Q: What surface of the target does the binder cover?

A: A mostly helical face of fungal non-histone chromosomal protein 6, where hydrophobic side chains lie among charged and polar ones. The structures and outcomes here are all predicted by computer, with no binding measured.

Q: The target is MPKAAKGKSGKVEKRRGKKDPNAPKRGLSAYMFFANEQRENVREENPGVSFGQVGKILGERWKALSDKQRAPYEAKAAADKKRYEDEKQAYNAQADGDEEESS

The starting nanobody is QVQLVESGGGLVQAGGSLRLSCAASGSIDTIISMGWYRQAPGKQRELVATIWGEDLIRYADSVKGRFTISRDNAKNTVYLQMNSLKPEDTAVYYCRHKLVGYYPSPEYWGQGTQVTVSS

How are residues numbered?

A: Sequentially along each chain, not by an antibody scheme. Mutations are always in the binder.

Q: What does I32T/W52D/R58N do? I32 rests against target L65, and R58 grazes E45. W52 contacts F34, Q38, R61 and L65 and hydrogen-bonds to the R61 backbone.

A: The modelled interface deteriorates, and the binder has no reliable placement. Swapping a large ring for a charge beside hydrophobic residues is a plausible cause, though the mutations are not separated.

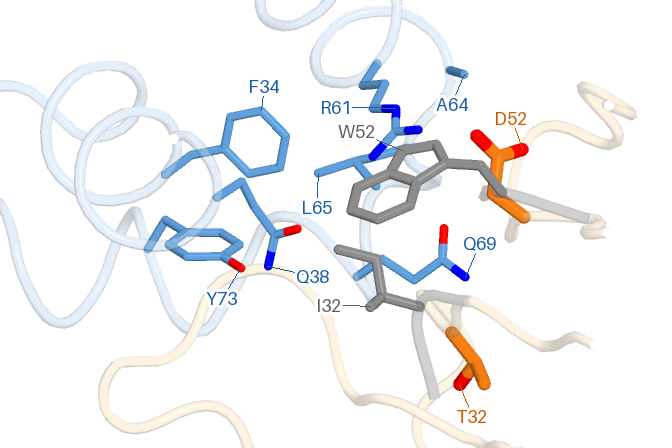
W52D and I32T on the earlier pose near target F34, R61 and L65, with old side chains gray, new ones orange and target residues blue. Dashes in these pictures mark polar contacts in a single prediction; a bond that most other predictions lack is treated as absent in the text.

Q: And I32N/R96D/Y103P? I32 meets target L65 and Y103 meets E37, while R96 has no stable partner.

A: The modelled interface holds about level, so the starting design stays. The pose shifts, leaving N32 brushing target Q69 and P103 brushing E37 and K76. A new salt bridge from binder R58 to target E60 may offset the losses.

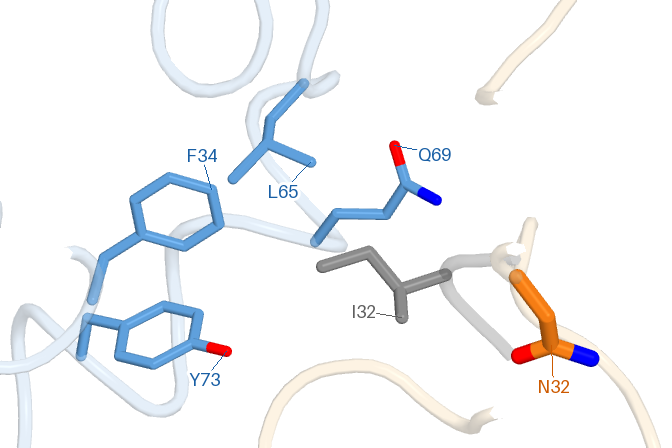
I32N with target F34, L65, Q69 and Y73.

Q: What about W52L/V100T? W52 covers the target's F34 and L65 patch, and V100 leans on Y73.

A: The modelled interface deteriorates, with no dependable pose. Leucine may be too small for that patch, or threonine too polar for Y73.

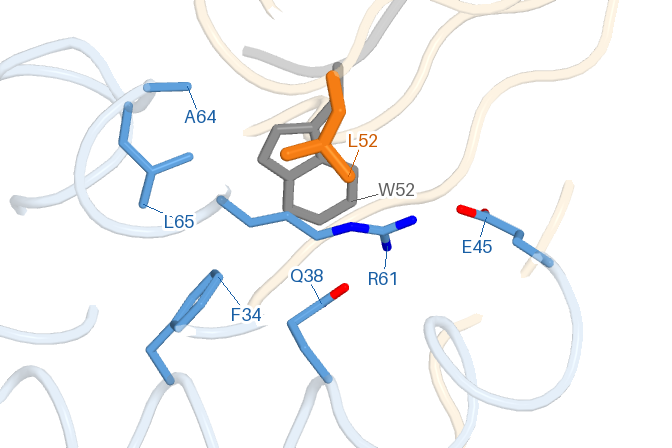
W52L with target F34, Q38, R61 and L65.

Q: How does G53D/G101P fare? G53 skims target A64, L65 and Q69, and the G101 backbone hydrogen-bonds to E37 and K76.

A: This variant's modelled interface deteriorates, and its position is uncertain. Aspartate may crowd a close approach, while proline restricts the backbone and cannot donate a hydrogen bond.

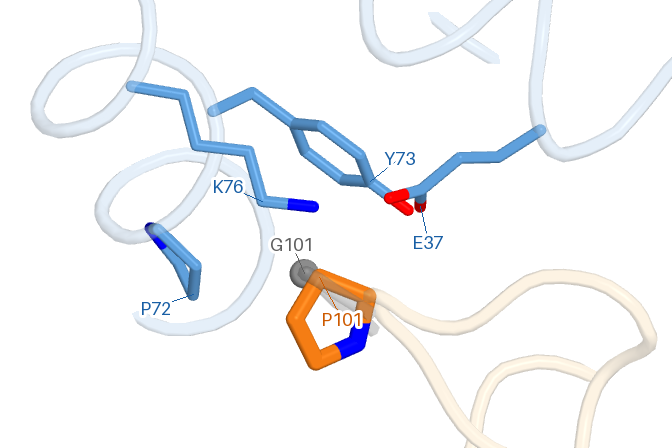
G101P with target E37, P72, Y73 and K76.

Q: And G53A/R96M/Y102E? G53 lies close to target A64, R96 is unpartnered, and the Y102 backbone bonds to E37.

A: The modelled interface is essentially unchanged, and nothing is kept. A53 nestles against target A64 and L65, but E102 only grazes E37 and K76, and binder E54 loses A64 and S66. Gains and losses may cancel.

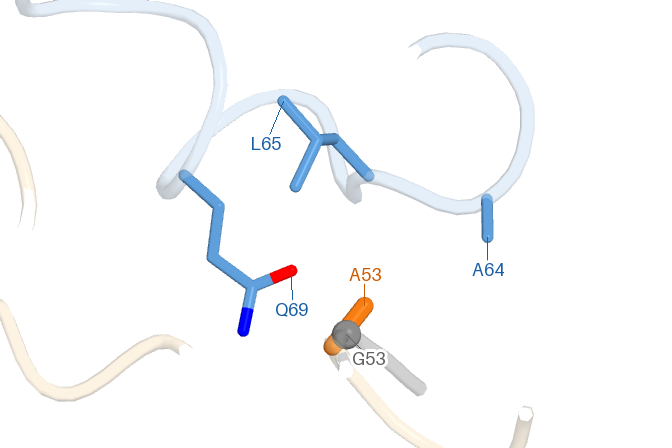
G53A with target A64, L65 and Q69.

Q: What happens with T30I/K98R? T30 has no lasting contact, and K98 just reaches target N41.

A: The modelled interface improves greatly, making this the current lead. I30 brushes target Q69, while R98 lies against N41 and forms salt bridges with E44 and E45. Arginine's broad charged tip probably suits that acidic pair, although neither mutation is tested alone.

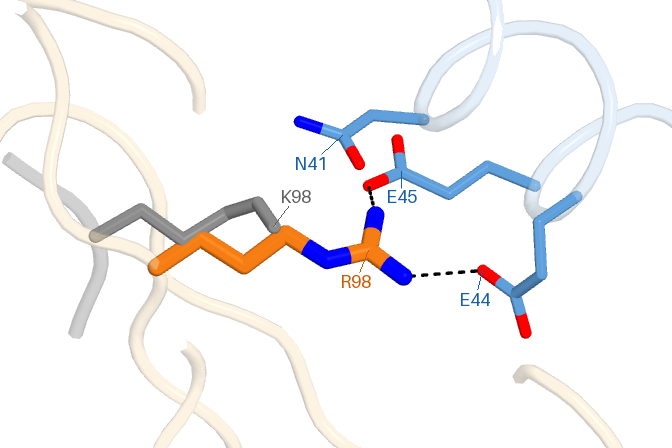
K98R with target N41, E44 and E45.

Q: What of R96I/R98E? In the current lead, both arginines pair with target E44 and E45.

A: The modelled interface deteriorates sharply, and no convincing pose remains. Removing both positive charges and adding a negative one probably turns attraction into repulsion.

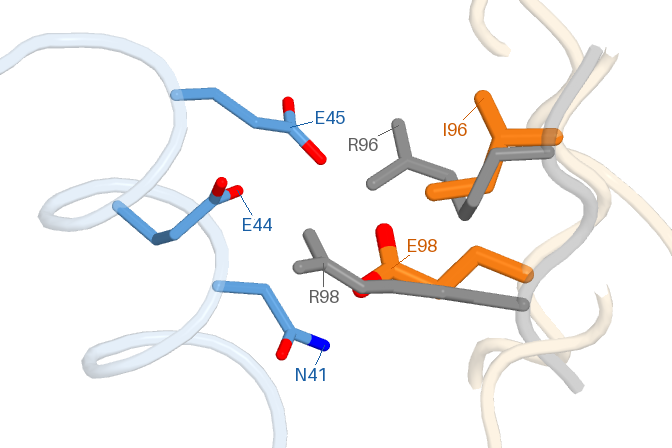
R98E and R96I on the earlier pose, with target N41, E44 and E45.

Q: And R98Q/Y103T? R98 engages target N41, E44 and E45, and Y103 rests against N36 and E37.

A: Here the modelled interface deteriorates. Q98 only skims N41 and E45, and T103 only skims N36 and E37. Neutral glutamine cannot form salt bridges, which may explain part of the decline.

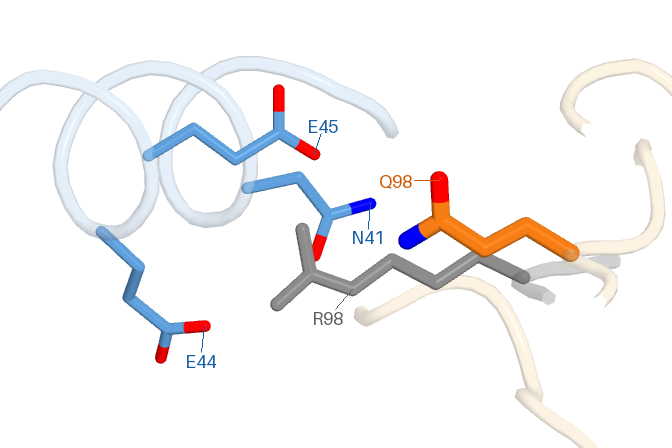
R98Q with target N41, E44 and E45.

Q: How about S33R/L56I? S33 grazes target E45, and L56 lies across E60, R61 and A64.

A: The modelled interface deteriorates markedly. R33 gains a salt bridge to E45 while binder R96 loses its own, so the arginines may compete. I56 keeps R61 and A64 but misses E60, perhaps because it branches nearer the backbone.

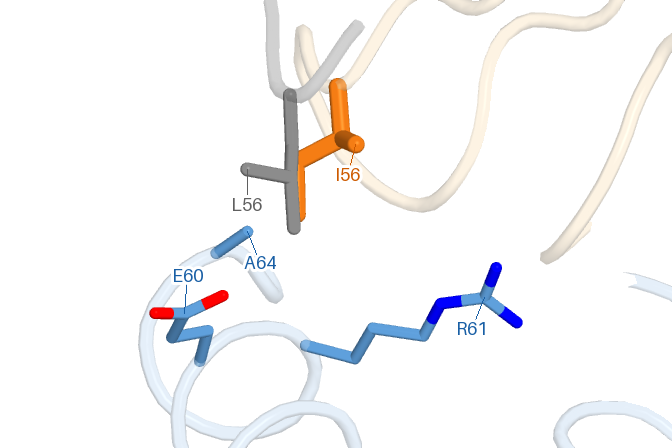
L56I with target E60, R61 and A64.

Q: What does W52F/R58K/G101T give? W52 fills the patch around target F34, R58 hydrogen-bonds to N46 and the E45 backbone, and the G101 backbone bonds to E37, Y73 and K76.

A: The modelled interface improves, and this becomes the current lead. F52 keeps tryptophan's packing partners without its hydrogen bond, K58 retains N46, and T101 retains K76. Binder I30 now also meets target K68 and P72, and the I31 backbone bonds to Q69. CDR1 may be seated better, but no single mutation can be credited.

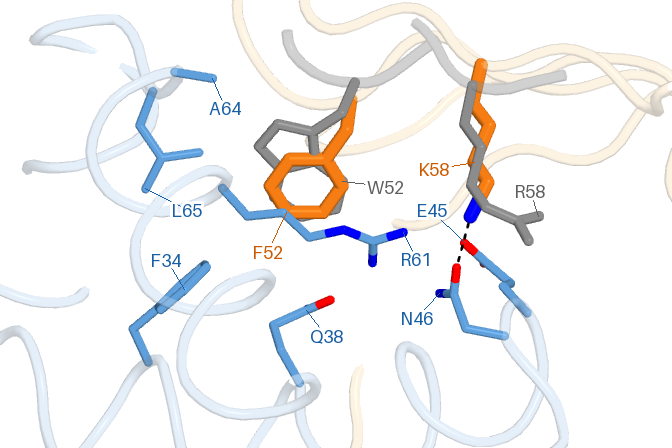
W52F and R58K with target F34, E45, N46, R61 and L65.

Q: And I32A/F52I/Y102N? I32 touches target F34, L65 and Y73, F52 shares F34 and L65, and Y102 lies against K76.

A: The modelled interface deteriorates severely, leaving no trustworthy placement. Every side chain shrinks, probably uncovering too much nonpolar surface.

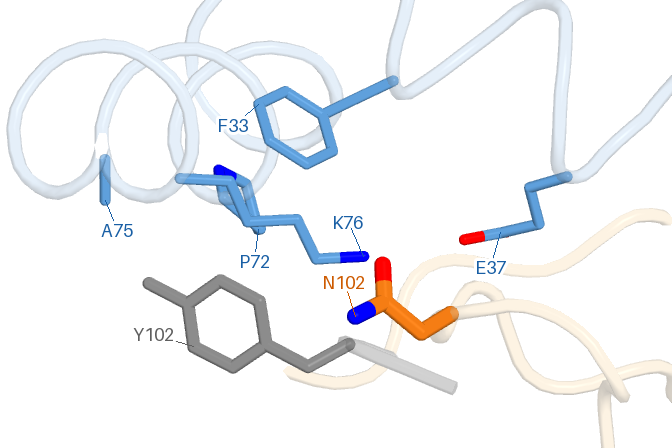
Y102N on the earlier pose, with target E37, P72, A75 and K76.

Q: What about F52S/L56V/Y102P? F52 and L56 both contact target R61, with F52 also covering F34, Q38 and L65. Y102 meets K76.

A: A large deterioration of the modelled interface follows, with the pose unresolved. Serine and valine likely leave gaps, and proline may distort CDR3.

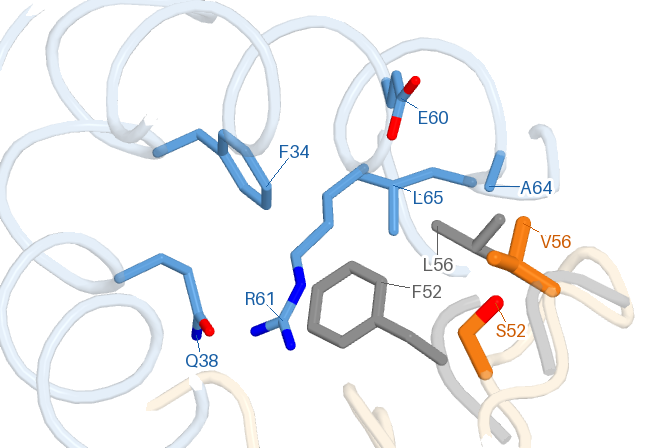
F52S and L56V with target F34, E60, R61 and L65.

Q: And I30S/L56G/Y103N? I30 contacts target K68, Q69 and P72, L56 spans E60, R61 and A64, and Y103 brushes E37 and K76.

A: The modelled interface deteriorates substantially. S30 and N103 make no lasting contact, and G56 merely skims A64. Lost hydrophobic packing is the likely reason.

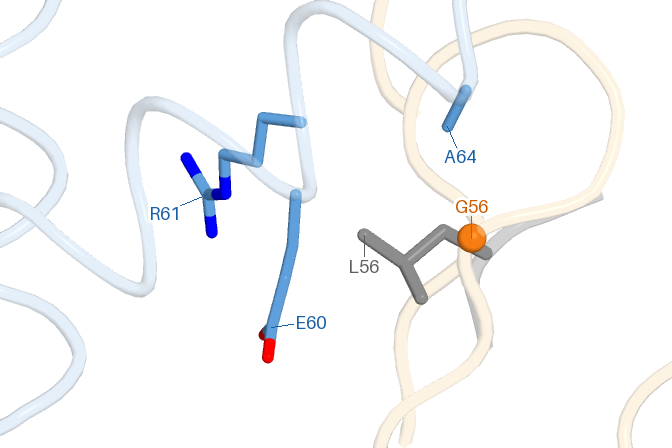
L56G with target E60, R61 and A64.

Q: What comes of I57T/P104E? Neither residue steadily touches the target.

A: The modelled interface improves, so this is now the current lead. Neither new residue makes steady contact, and binder T101 loses its bond to target K76. The contacts do not explain the gain.

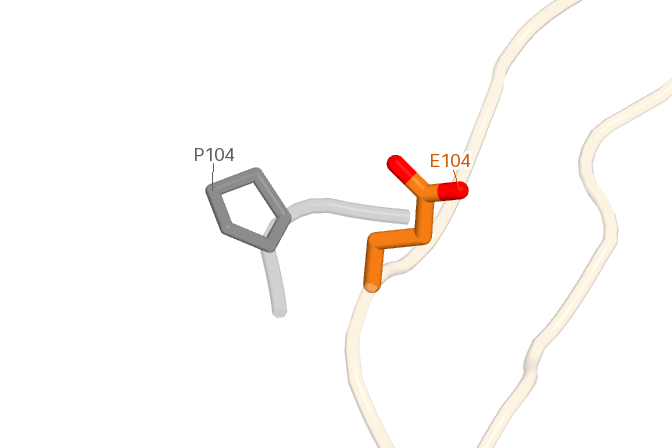
P104E, with the old binder laid onto the new pose and no target residue near enough to draw.

Q: How does G53L/K58R do? The G53 backbone hydrogen-bonds to target Q69, and K58 bonds to N46 and the E45 backbone.

A: The modelled interface deteriorates steeply. L53 presses against A64, L65 and Q69, and R58 contacts E45 and keeps N46. However, binder I31 loses its bond to target Q69, F52 loses Q38, and E54 loses its backbone bond to A64. Leucine may wedge the loops away, given that earlier leads accommodate R58.

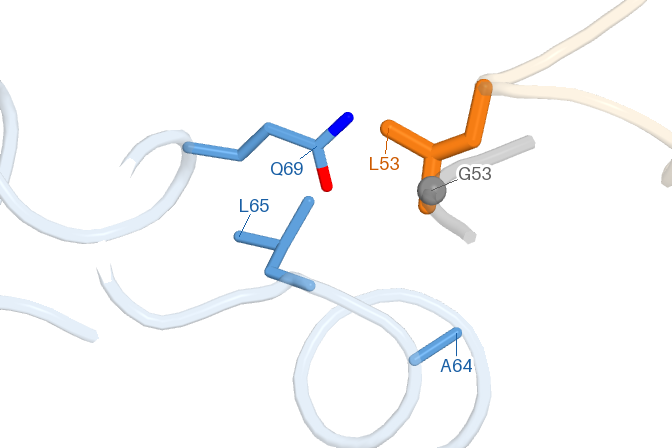
G53L with target A64, L65 and Q69.

Q: And T101G/E104P, which restores starting residues? T101 grazes target P72 and K76, and E104 has no stable partner.

A: The modelled interface deteriorates. G101 regains backbone bonds to target E37 and K76, and P104 stays unpartnered, but binder Y102 loses its packing against A75 and K76. That packing may matter more than the recovered bonds.

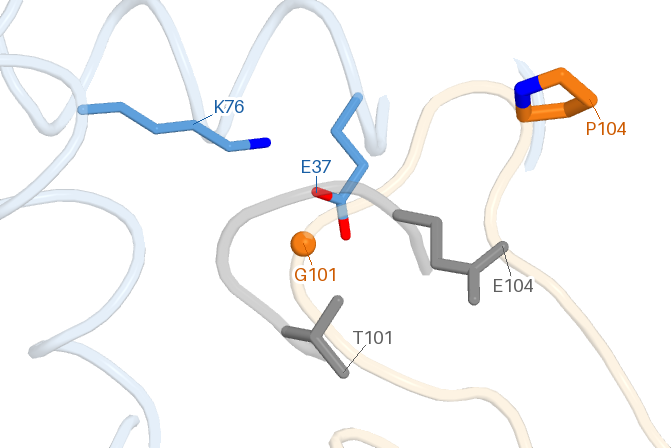
T101G and E104P with target E37 and K76.

Q: What about I31V/F52E/L56N? The I31 backbone bonds to target Q69, F52 covers F34, Q38, R61 and L65, and L56 meets E60, R61 and A64.

A: The modelled interface deteriorates heavily, and the binder cannot be placed with confidence. Charged and polar groups probably make poor substitutes on this hydrophobic patch.

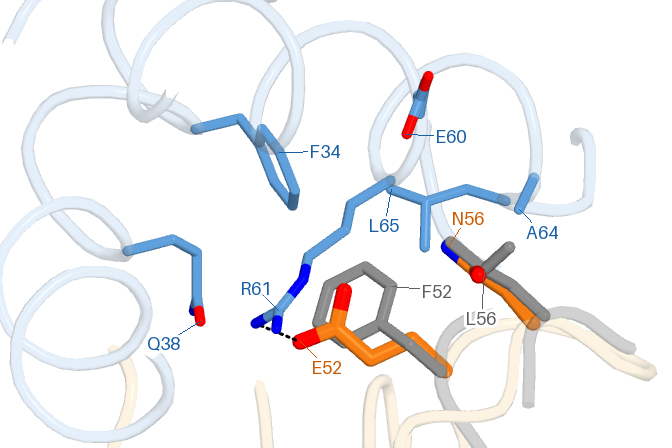
F52E and L56N with target F34, E60, R61 and L65.

Q: And I32S/R96Y? I32 sits against target L65 and Y73, and R96 forms a salt bridge with E45.

A: The modelled interface deteriorates by a wide margin. The pose shifts, S32 loses steady contact, and Y96 lies against E45 with a hydrogen bond. Binder I30 also leaves target K68 and P72. Both positions tolerate changes in the starting design, so their importance may depend on the lead's fit.

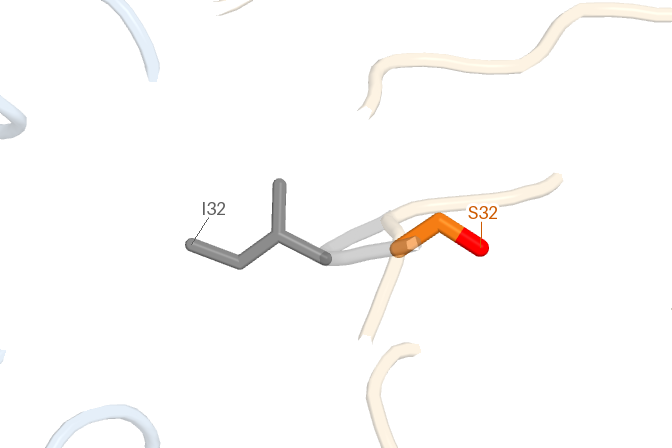
I32S, with the old binder laid onto the new pose and no target residue near enough to draw.

Q: Which design is best overall?

A: The I57T/P104E variant, which carries T30I/W52F/I57T/R58K/K98R/G101T/P104E in all. Its modelled interface is confidently predicted and greatly improved over the start.

Its sequence is QVQLVESGGGLVQAGGSLRLSCAASGSIDIIISMGWYRQAPGKQRELVATIFGEDLTKYADSVKGRFTISRDNAKNTVYLQMNSLKPEDTAVYYCRHRLVTYYESPEYWGQGTQVTVSS

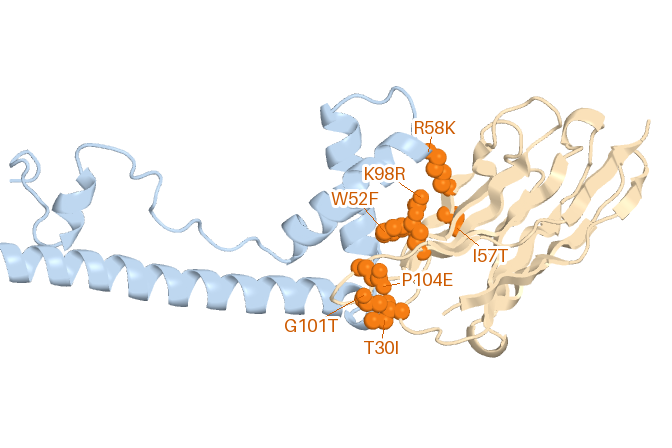
The final complex, with the target pale blue, the binder pale orange and side chains that differ from the start as orange spheres.

Q: What does this target want from a binder?

A: The predictions favor an aromatic ring at binder position 52, over target F34, Q38, R61 and L65, and leucine at 56, along E60, R61 and A64. They favor isoleucines at 30 and 32 against the stretch from target L65 to Y73, with binder V100 and Y102 extending the cover from P72 to K76. Target E44 and E45 suit arginines at binder 96 and 98, while binder K58 reaches target N46. Position 53 does best small, apparently letting binder backbones bond to target A64 and Q69. Binder T101 and E104 do better together than the original pair.

Because mutations come in groups, individual roles remain inferences. The predictions argue against nonaromatic residues at 52, shortening 56, bulk at 53, losing the positive charge at 98, and crowding another arginine in at 33.